# A nanobody at the surface of HmoA

The target is the heme-degrading monooxygenase HmoA from Burkholderiales: MILEVASLMIRPGGQAAFEAAFEKAQRLIVGIDGYLSHELQHSIEHEHHYTLLIEWRSLEAPTLGFRKSPGFLRWRELLQEHLEVPPSIEHFQAVAAPARAFRPD

The binder is a 119-residue nanobody, which starts as: QVKLQESGGGLVQPGESLTLSCAVSVRETPTDLLGWYRQAPGKQREMVASIFGEHLTDYLDSVKGRFTVSRDNTKNTVKLQMNSLKPEDTAIYYCNADFLDFLGFDEYWGQGTQVTVSS

In silico complex, binder last:
């Protein structure tokens, strides 16, 4: 499982419009081979900041699958006007569950 | 502005080797995804090889074992070693750099270099 994280800076006053646009845009990722789940979160501390979390089966699904798909151009079209600063993304892998450190054997 | 400069293309005989090189212009942040794509006349552009970060590589099935992608961040270059070349490898080869931004505005393509393998 690969976690993709995007930090989004929304134009002031545009939060409702962005959330409506994202409702449409999210359909473009759910159909991608390797998609597992996603969640859009709104920052409590900073009213114009959102975090998008997407779980993928593999690193190739977002980086070669979605980004090279026809839907990615539509993704750009739906979302670009709402973002004040080009957002960054990063990909994370779970840290393996720790071994049982205190077994007596 | 990011610029990509390919080199190393040419005309070769079947079974010969070529090394393609792509210089990525100066940028403080390393490119997260580098790759080589090719396009033969009348065909769609296809991914040939990619390298994510330092060492995570992926290849087109038909070139596995013959082609090797590598990067050298000290020289800001990505290379494609092409061994055992076949006439079906004839194409224009393009370097691609993708900084993996959310909207795809931070992706760049080279001008292309011709590789011709005689039949």
């Amino acid at each position: 499982m690969i976690l993709e994280v995007a930090s989004l800076m929304i134009r002031p006053g545009g939060q409702a419009a962005f959330e409506a646009a994202f409702e449409k845009a999210q359909r473009l990722i759910v159909g991608i081979d390797g998609y597992l789940s996603h969640e859009l979160q709104h920052s409590i501390e900073h009213e114009h900041h959102y975090t998008l979390l997407i779980e993928w089966r593999s690193l190739e699904a977002p980086t070669l699958g979605f980004r090279k798909s026809p839907g990615f151009l539509r993704w750009r079209e739906l979302l670009q006007e709402h973002l004040e600063v080009p957002p960054s993304i990063e990909h994370f892998q779970a840290v393996a569950a720790p071994a049982r450190a205190f077994r007596p054997d | 502005q990011v610029k990509l400069q390919e080199s190393g293309g040419g005309l070769v005989q079947p079974g010969e080797s070529l090394t393609l090189s792509c210089a990525v212009s100066v940028r403080e942040t390393p490119t997260d995804l580098l790759g080589w794509y090719r396009q033969a006349p009348g065909k769609q552009r296809e991914m040939v090889a990619s390298i994510f970060g330092e060492h995570l590589t992926d290849y087109l099935d038909s070139v596995k074992g013959r082609f090797t992608v590598s990067r050298d961040n000290t020289k800001n270059t990505v290379k494609l070693q092409m061994n055992s070349l076949k006439p079906e490898d004839t194409a224009i080869y393009y370097c691609n750099a993708d900084f993996l931004d959310f909207l795809g505005f931070d992706e760049y393509w080279g001008q292309g270099t011709q590789v011709t393998v005689s039949s």

The site on HmoA spans helical residues from Leu59 to Gln80, strand residues including Ala6, Leu8 and Leu52, and loop residues including Leu83, Pro87 and Ile89. Numbering runs sequentially along each chain, without an antibody scheme.

Every structure and outcome here comes from computation, and none has been measured. Each trial makes one mutation in the template, meaning the best design so far.

## CDR3 and CDR2 along the target's helices

Trial 1 makes D98F, and computed binding drops sharply. In the template, the nanobody's Asp98 in CDR3 forms salt bridges with the target's Arg67 and Lys68. Phenylalanine has no charge to offer them, which probably explains the loss. The variant has no reliable pose, so its new contacts are unknown.

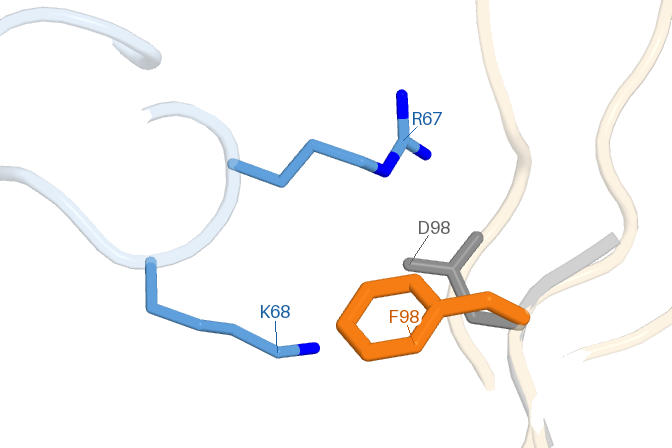
D98F laid onto the template's pose, with the old side chain in gray, the new one in orange and the target's Arg67 and Lys68 in blue. Only one of the repeated predictions is pictured each time, with dashes for its possible hydrogen bonds; the text goes by what most predictions agree on, which may be fewer bonds.

With L100F, trial 2 ranks far lower. The binder's Leu100 rests against the target's Thr63, Arg67 and Ile89. Phenylalanine is just as nonpolar, but the complex becomes uncertain, suggesting that a broad, rigid ring fits this space poorly.

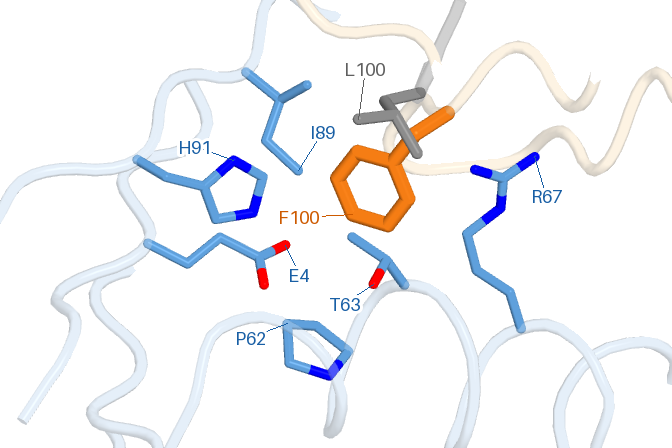
L100F among target residues including Thr63, Arg67 and Ile89.

Trial 3 tries F52L in CDR2 and ranks lower. The binder's Phe52 lies against the target's Leu59 and Thr63. The smaller leucine may cover that patch less well, though no dependable pose emerges to confirm it.

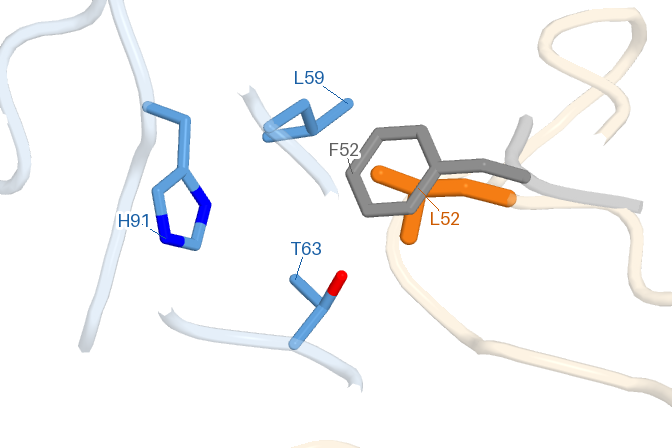
F52L beside the target's Leu59, Thr63 and His91.

## CDR3 around the nonpolar pocket

Computed binding falls steeply in trial 4, with F102D. The binder's Phe102 sits in a pocket formed by the target's Ala6, Leu8, Leu52, Trp75, Leu79, Leu83, Pro87 and Ile89, while its backbone hydrogen-bonds to Trp75 and to the backbone of Pro87. The variant cannot be placed with confidence. Aspartate would leave much of the pocket empty, and pulling a charge out of water into such oily surroundings is costly.

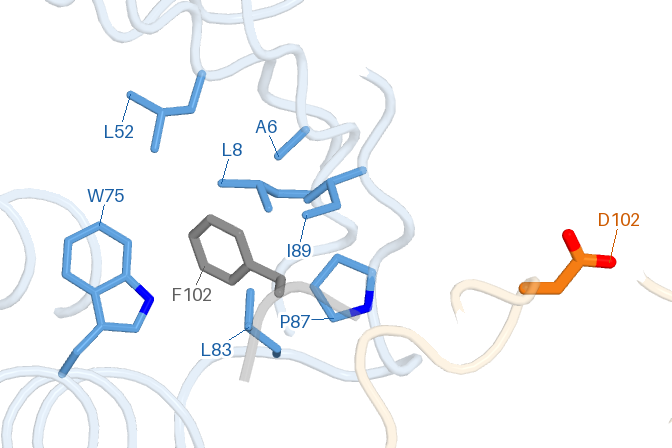
F102D laid onto the template's pose, with target residues including Leu8, Leu52, Trp75 and Ile89.

G104V, in trial 5, ranks much lower. The backbone of the binder's Gly104 hydrogen-bonds to the target's Arg76, and with valine the binding mode is unresolved. Glycine takes little room and allows backbone angles that other residues resist, so the loop may need either property here.

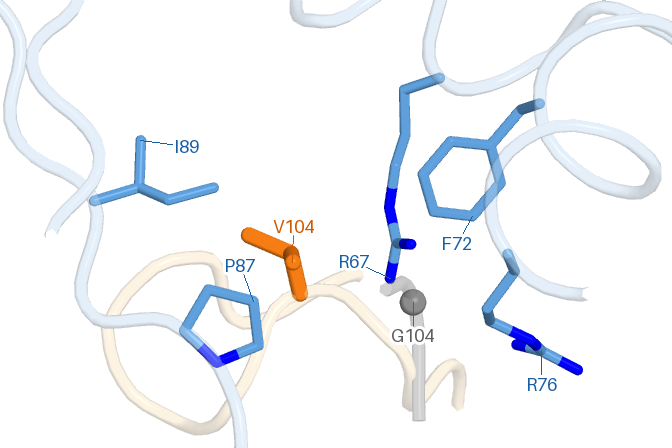
G104V near the target's Arg67, Phe72 and Arg76.

Trial 6 tests F102E, and computed binding goes far down. Glutamate reaches farther than aspartate but still puts a charge where the binder's ring filled the pocket, and it too yields no trustworthy pose. Extra length apparently cannot make up for mismatched chemistry.

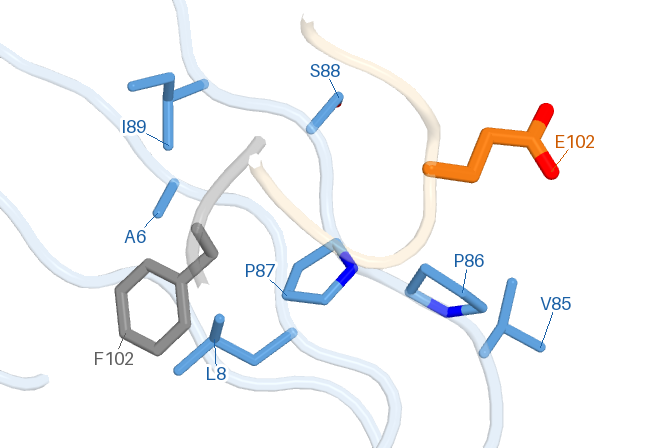
F102E laid onto the template's pose, with target residues including Ala6, Leu8, Pro87 and Ile89.

The L100R variant of trial 7 ranks far below the template. It has no settled pose, but its arginine would bring a positive charge to where leucine touched the target's Arg67 and Ile89. Since uncharged phenylalanine also fares badly, size and shape may matter as much as repulsion.

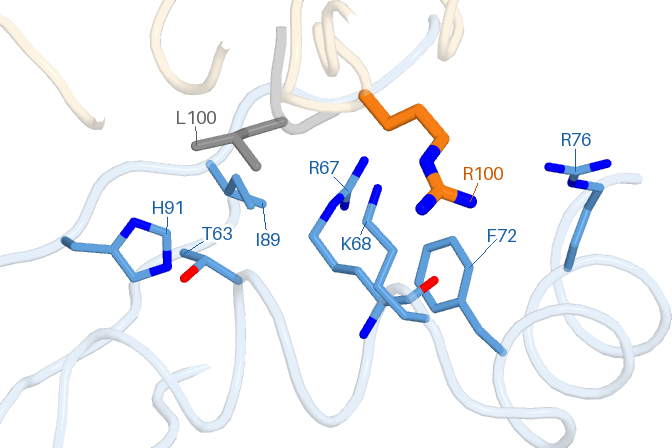
L100R laid onto the template's pose, with target residues including Thr63, Arg67, Lys68 and Ile89.

Trial 8 introduces F105S, with a large fall in computed binding. The binder's Phe105 leans on the target's Arg76 and Gln80, whose long side chains offer a surface for an aromatic ring. Serine is probably too small to replace that contact, and the variant's placement is uncertain.

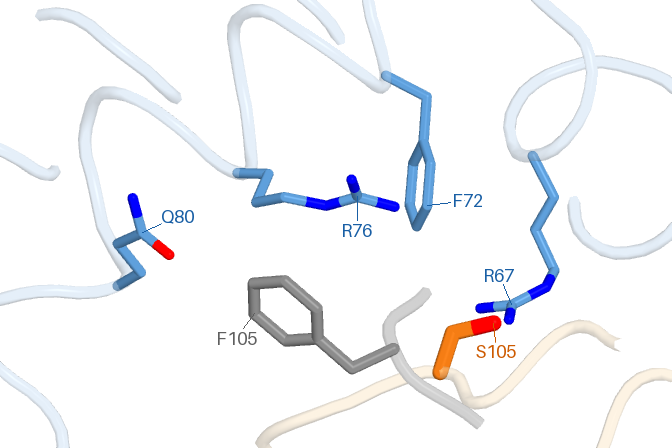
F105S laid onto the template's pose, near the target's Arg67, Phe72, Arg76 and Gln80.

## The Leu59 patch and the backbone near Arg76

F52W ranks much lower in trial 9. Tryptophan keeps the aromatic character of the binder's Phe52, yet no convincing arrangement replaces the old packing against the target's Leu59 and Thr63. With both a smaller and a larger residue losing ground, the patch seems to select for a particular shape.

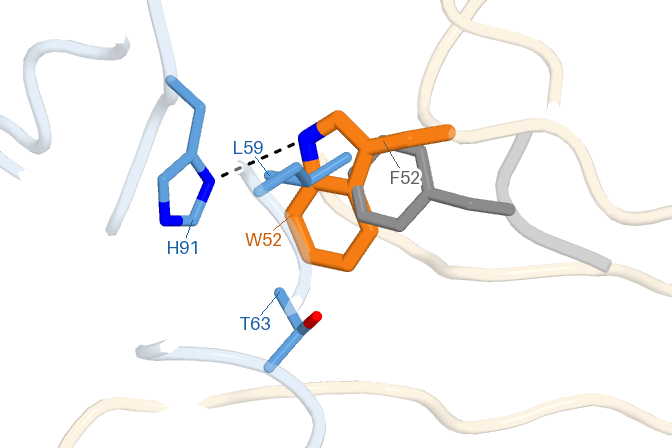
F52W beside the target's Leu59, Thr63 and His91.

In trial 10, G104P sends computed binding sharply down. Proline locks the backbone where the binder's glycine bonded to the target's Arg76, and the pose is again in doubt. As with valine, the loop may be unable to keep its shape.

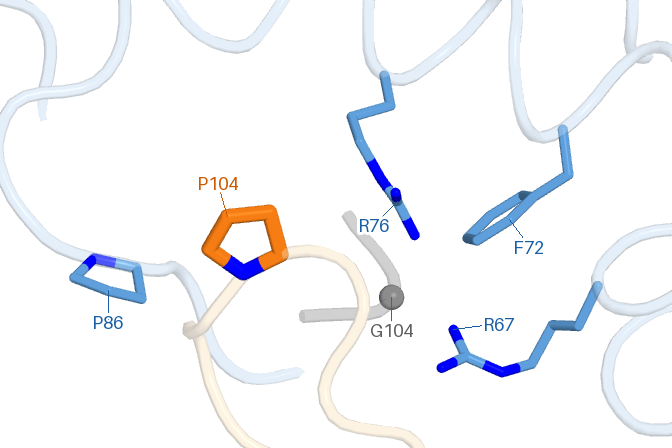
G104P laid onto the template's pose, near the target's Arg67, Phe72, Arg76 and Pro86.

## CDR2 and CDR1 from Glu60 to Leu64

Trial 11 makes D58H and ranks higher. The binder's Asp58 in CDR2 sat close to the target's Glu60, pairing negative with negative. Histidine instead nestles against Glu60 and Leu64, so the gain plausibly comes from relieving repulsion while adding contact. His58 is carried forward in the template.

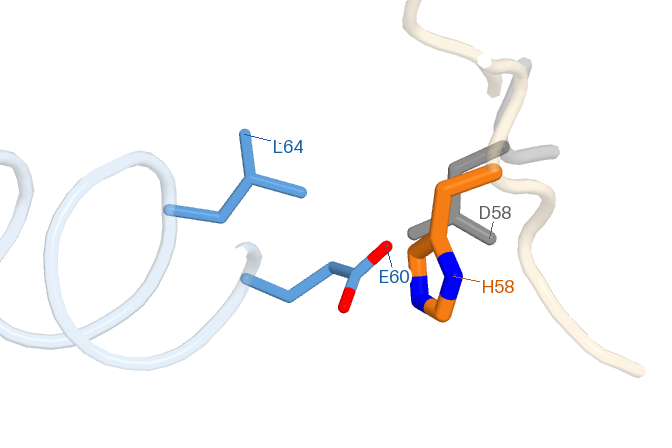
D58H next to the target's Glu60 and Leu64.

Computed binding goes up with L33I in trial 12. The binder's Leu33 in CDR1 touched the target's Thr63 and Leu64, whereas isoleucine touches only Thr63. Other contacts appear, however: the binder's Phe52 reaches Leu64, its His58 hydrogen-bonds to Glu60, and its Leu100 forms a backbone-to-backbone hydrogen bond with the target's Ile89. Moving the side chain's branch point may let the neighboring loops settle more closely. Ile33 joins His58 in the template.

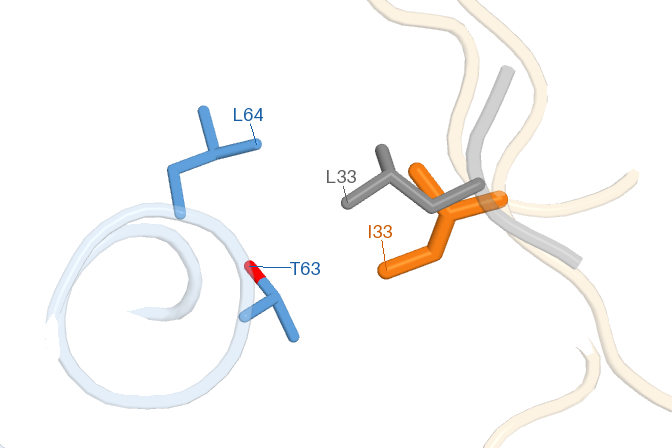
L33I next to the target's Thr63 and Leu64.

## The charged pair and the helical face

Trial 13, D98L, ranks lower. The binder's salt bridges to the target's Arg67 and Lys68 disappear, and leucine finds no stable partner. The binder also shifts: its Thr31 meets the target's Ile89 and its Phe52 meets His91, but Phe52 leaves Thr63 and Leu64, and framework residue Met47 loses Leu64 too. Together with D98F, this suggests that the negative charge helps hold the nanobody in position.

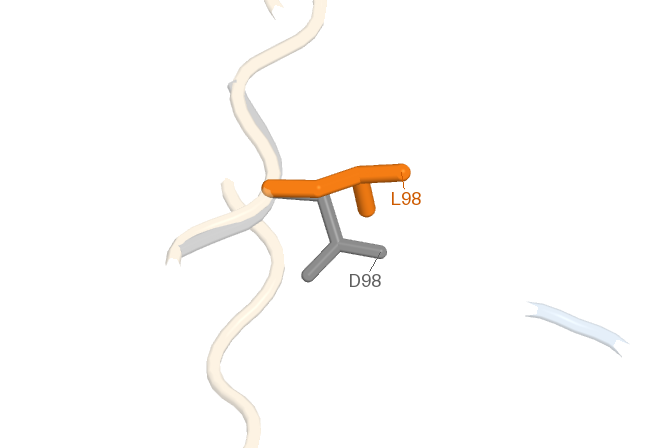
D98L with the old binder laid onto the new pose, where no target residue is close enough to be drawn.

Trial 14 repeats F52L on the updated template, and computed binding goes down. Where the binder's phenylalanine spanned the target's Leu59, Thr63 and Leu64, leucine reaches only Leu59. The binder's Met47 also loses Leu64, and its His58 loses the hydrogen bond to Glu60. The ring therefore seems to support its neighbors' contacts as well as its own.

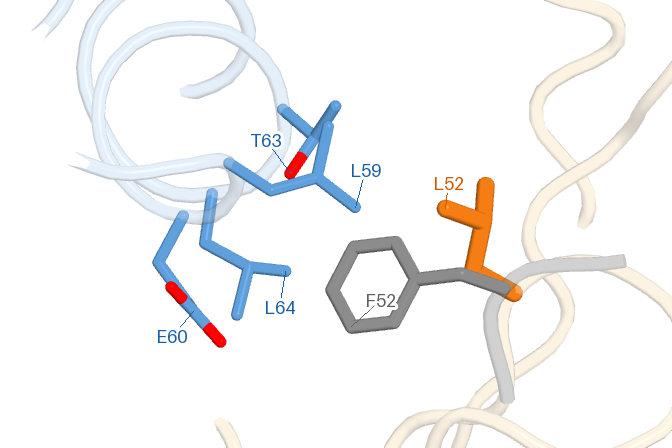
F52L beside the target's Leu59, Glu60, Thr63 and Leu64.

## The CDR3 loop and CDR2 at Thr63

G104W puts trial 15 far lower in the ranking. A bulky ring system replaces the binder's glycine at the backbone bond to the target's Arg76, and no clear pose results. Valine, proline and tryptophan differ greatly, so their shared outcome points to a need for glycine's small size or flexibility.

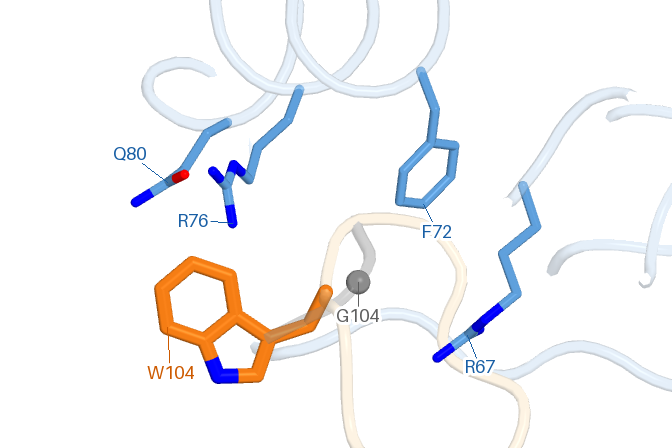
G104W near the target's Arg67, Phe72, Arg76 and Gln80.

Trial 16 applies F52W to the current template and ranks lower. The binder's tryptophan keeps phenylalanine's contacts with the target's Leu59, Thr63 and Leu64, adds Glu60, and hydrogen-bonds to Thr63. These contacts do not explain the decline, a reminder that touching more of a target need not improve a design.

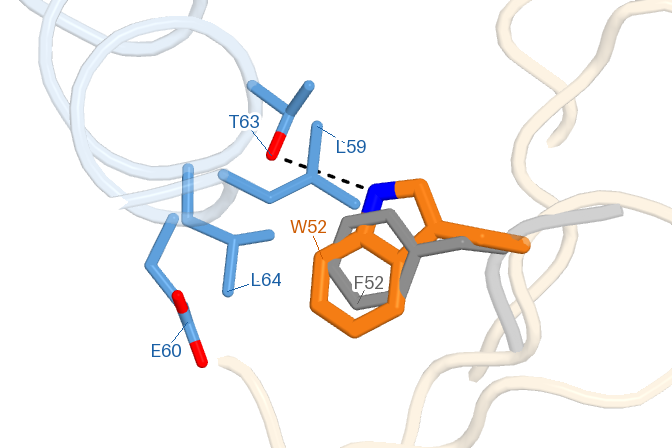
F52W beside the target's Leu59, Glu60, Thr63 and Leu64.

With L103V in trial 17, computed binding drops a long way. The binder's Leu103 lies against the target's Arg76, Gln80 and Leu83, and its backbone hydrogen-bonds to Arg76. The valine variant lacks a credible pose. Being shorter and branched next to the backbone, valine may fall short of that surface or distort the loop.

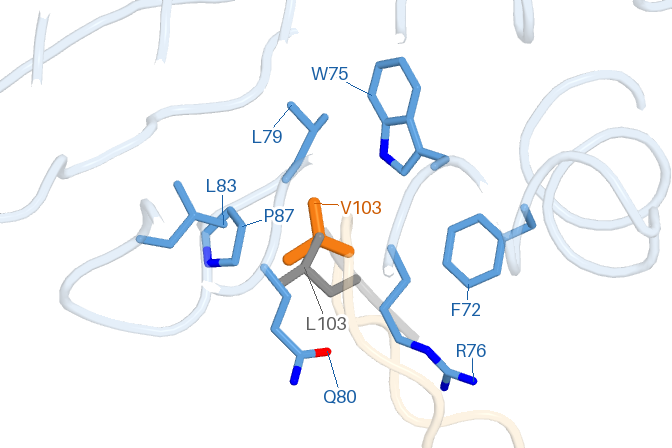
L103V among target residues including Arg76, Leu79, Gln80 and Leu83.

## What HmoA asks of a binder

The best design comes from trial 12 and combines D58H with L33I. It ranks far higher than the start, and its predicted interface is moderately confident.

Its sequence is: QVKLQESGGGLVQPGESLTLSCAVSVRETPTDILGWYRQAPGKQREMVASIFGEHLTHYLDSVKGRFTVSRDNTKNTVKLQMNSLKPEDTAIYYCNADFLDFLGFDEYWGQGTQVTVSS

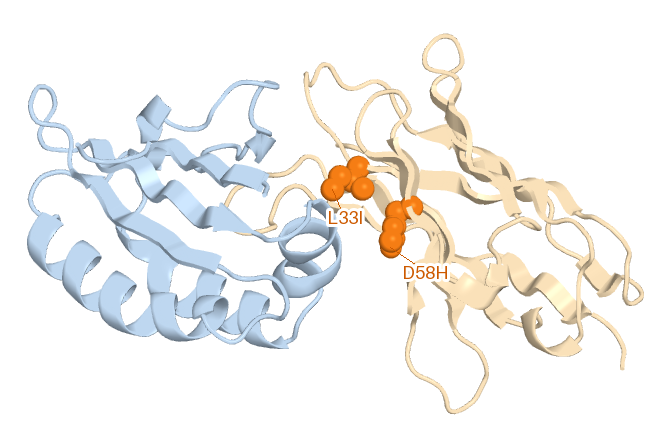
The final complex, with the target in pale blue, the binder in pale orange and the side chains that differ from the start as orange spheres.

The predictions favor keeping the binder's CDR3 intact: Phe102 in the nonpolar pocket, leucines at 100 and 103, glycine at 104, and the ring of Phe105 against the target's Arg76. They also favor a negative charge at binder position 98, facing the target's Arg67 and Lys68. The binder's Asp101 and Glu107 form further salt bridges to that pair, although neither is tested here.

Along the target's Leu59 to Leu64, the preferred binder residues are phenylalanine at 52, isoleucine at 33 and histidine at 58, where an acid would face the target's Glu60.

The predictions argue against acidic side chains in the pocket, bulkier residues at binder position 100, smaller ones at 103 or 105, and anything that crowds or stiffens 104. They also discourage trading Asp98 for a nonpolar residue or resizing Phe52 in either direction.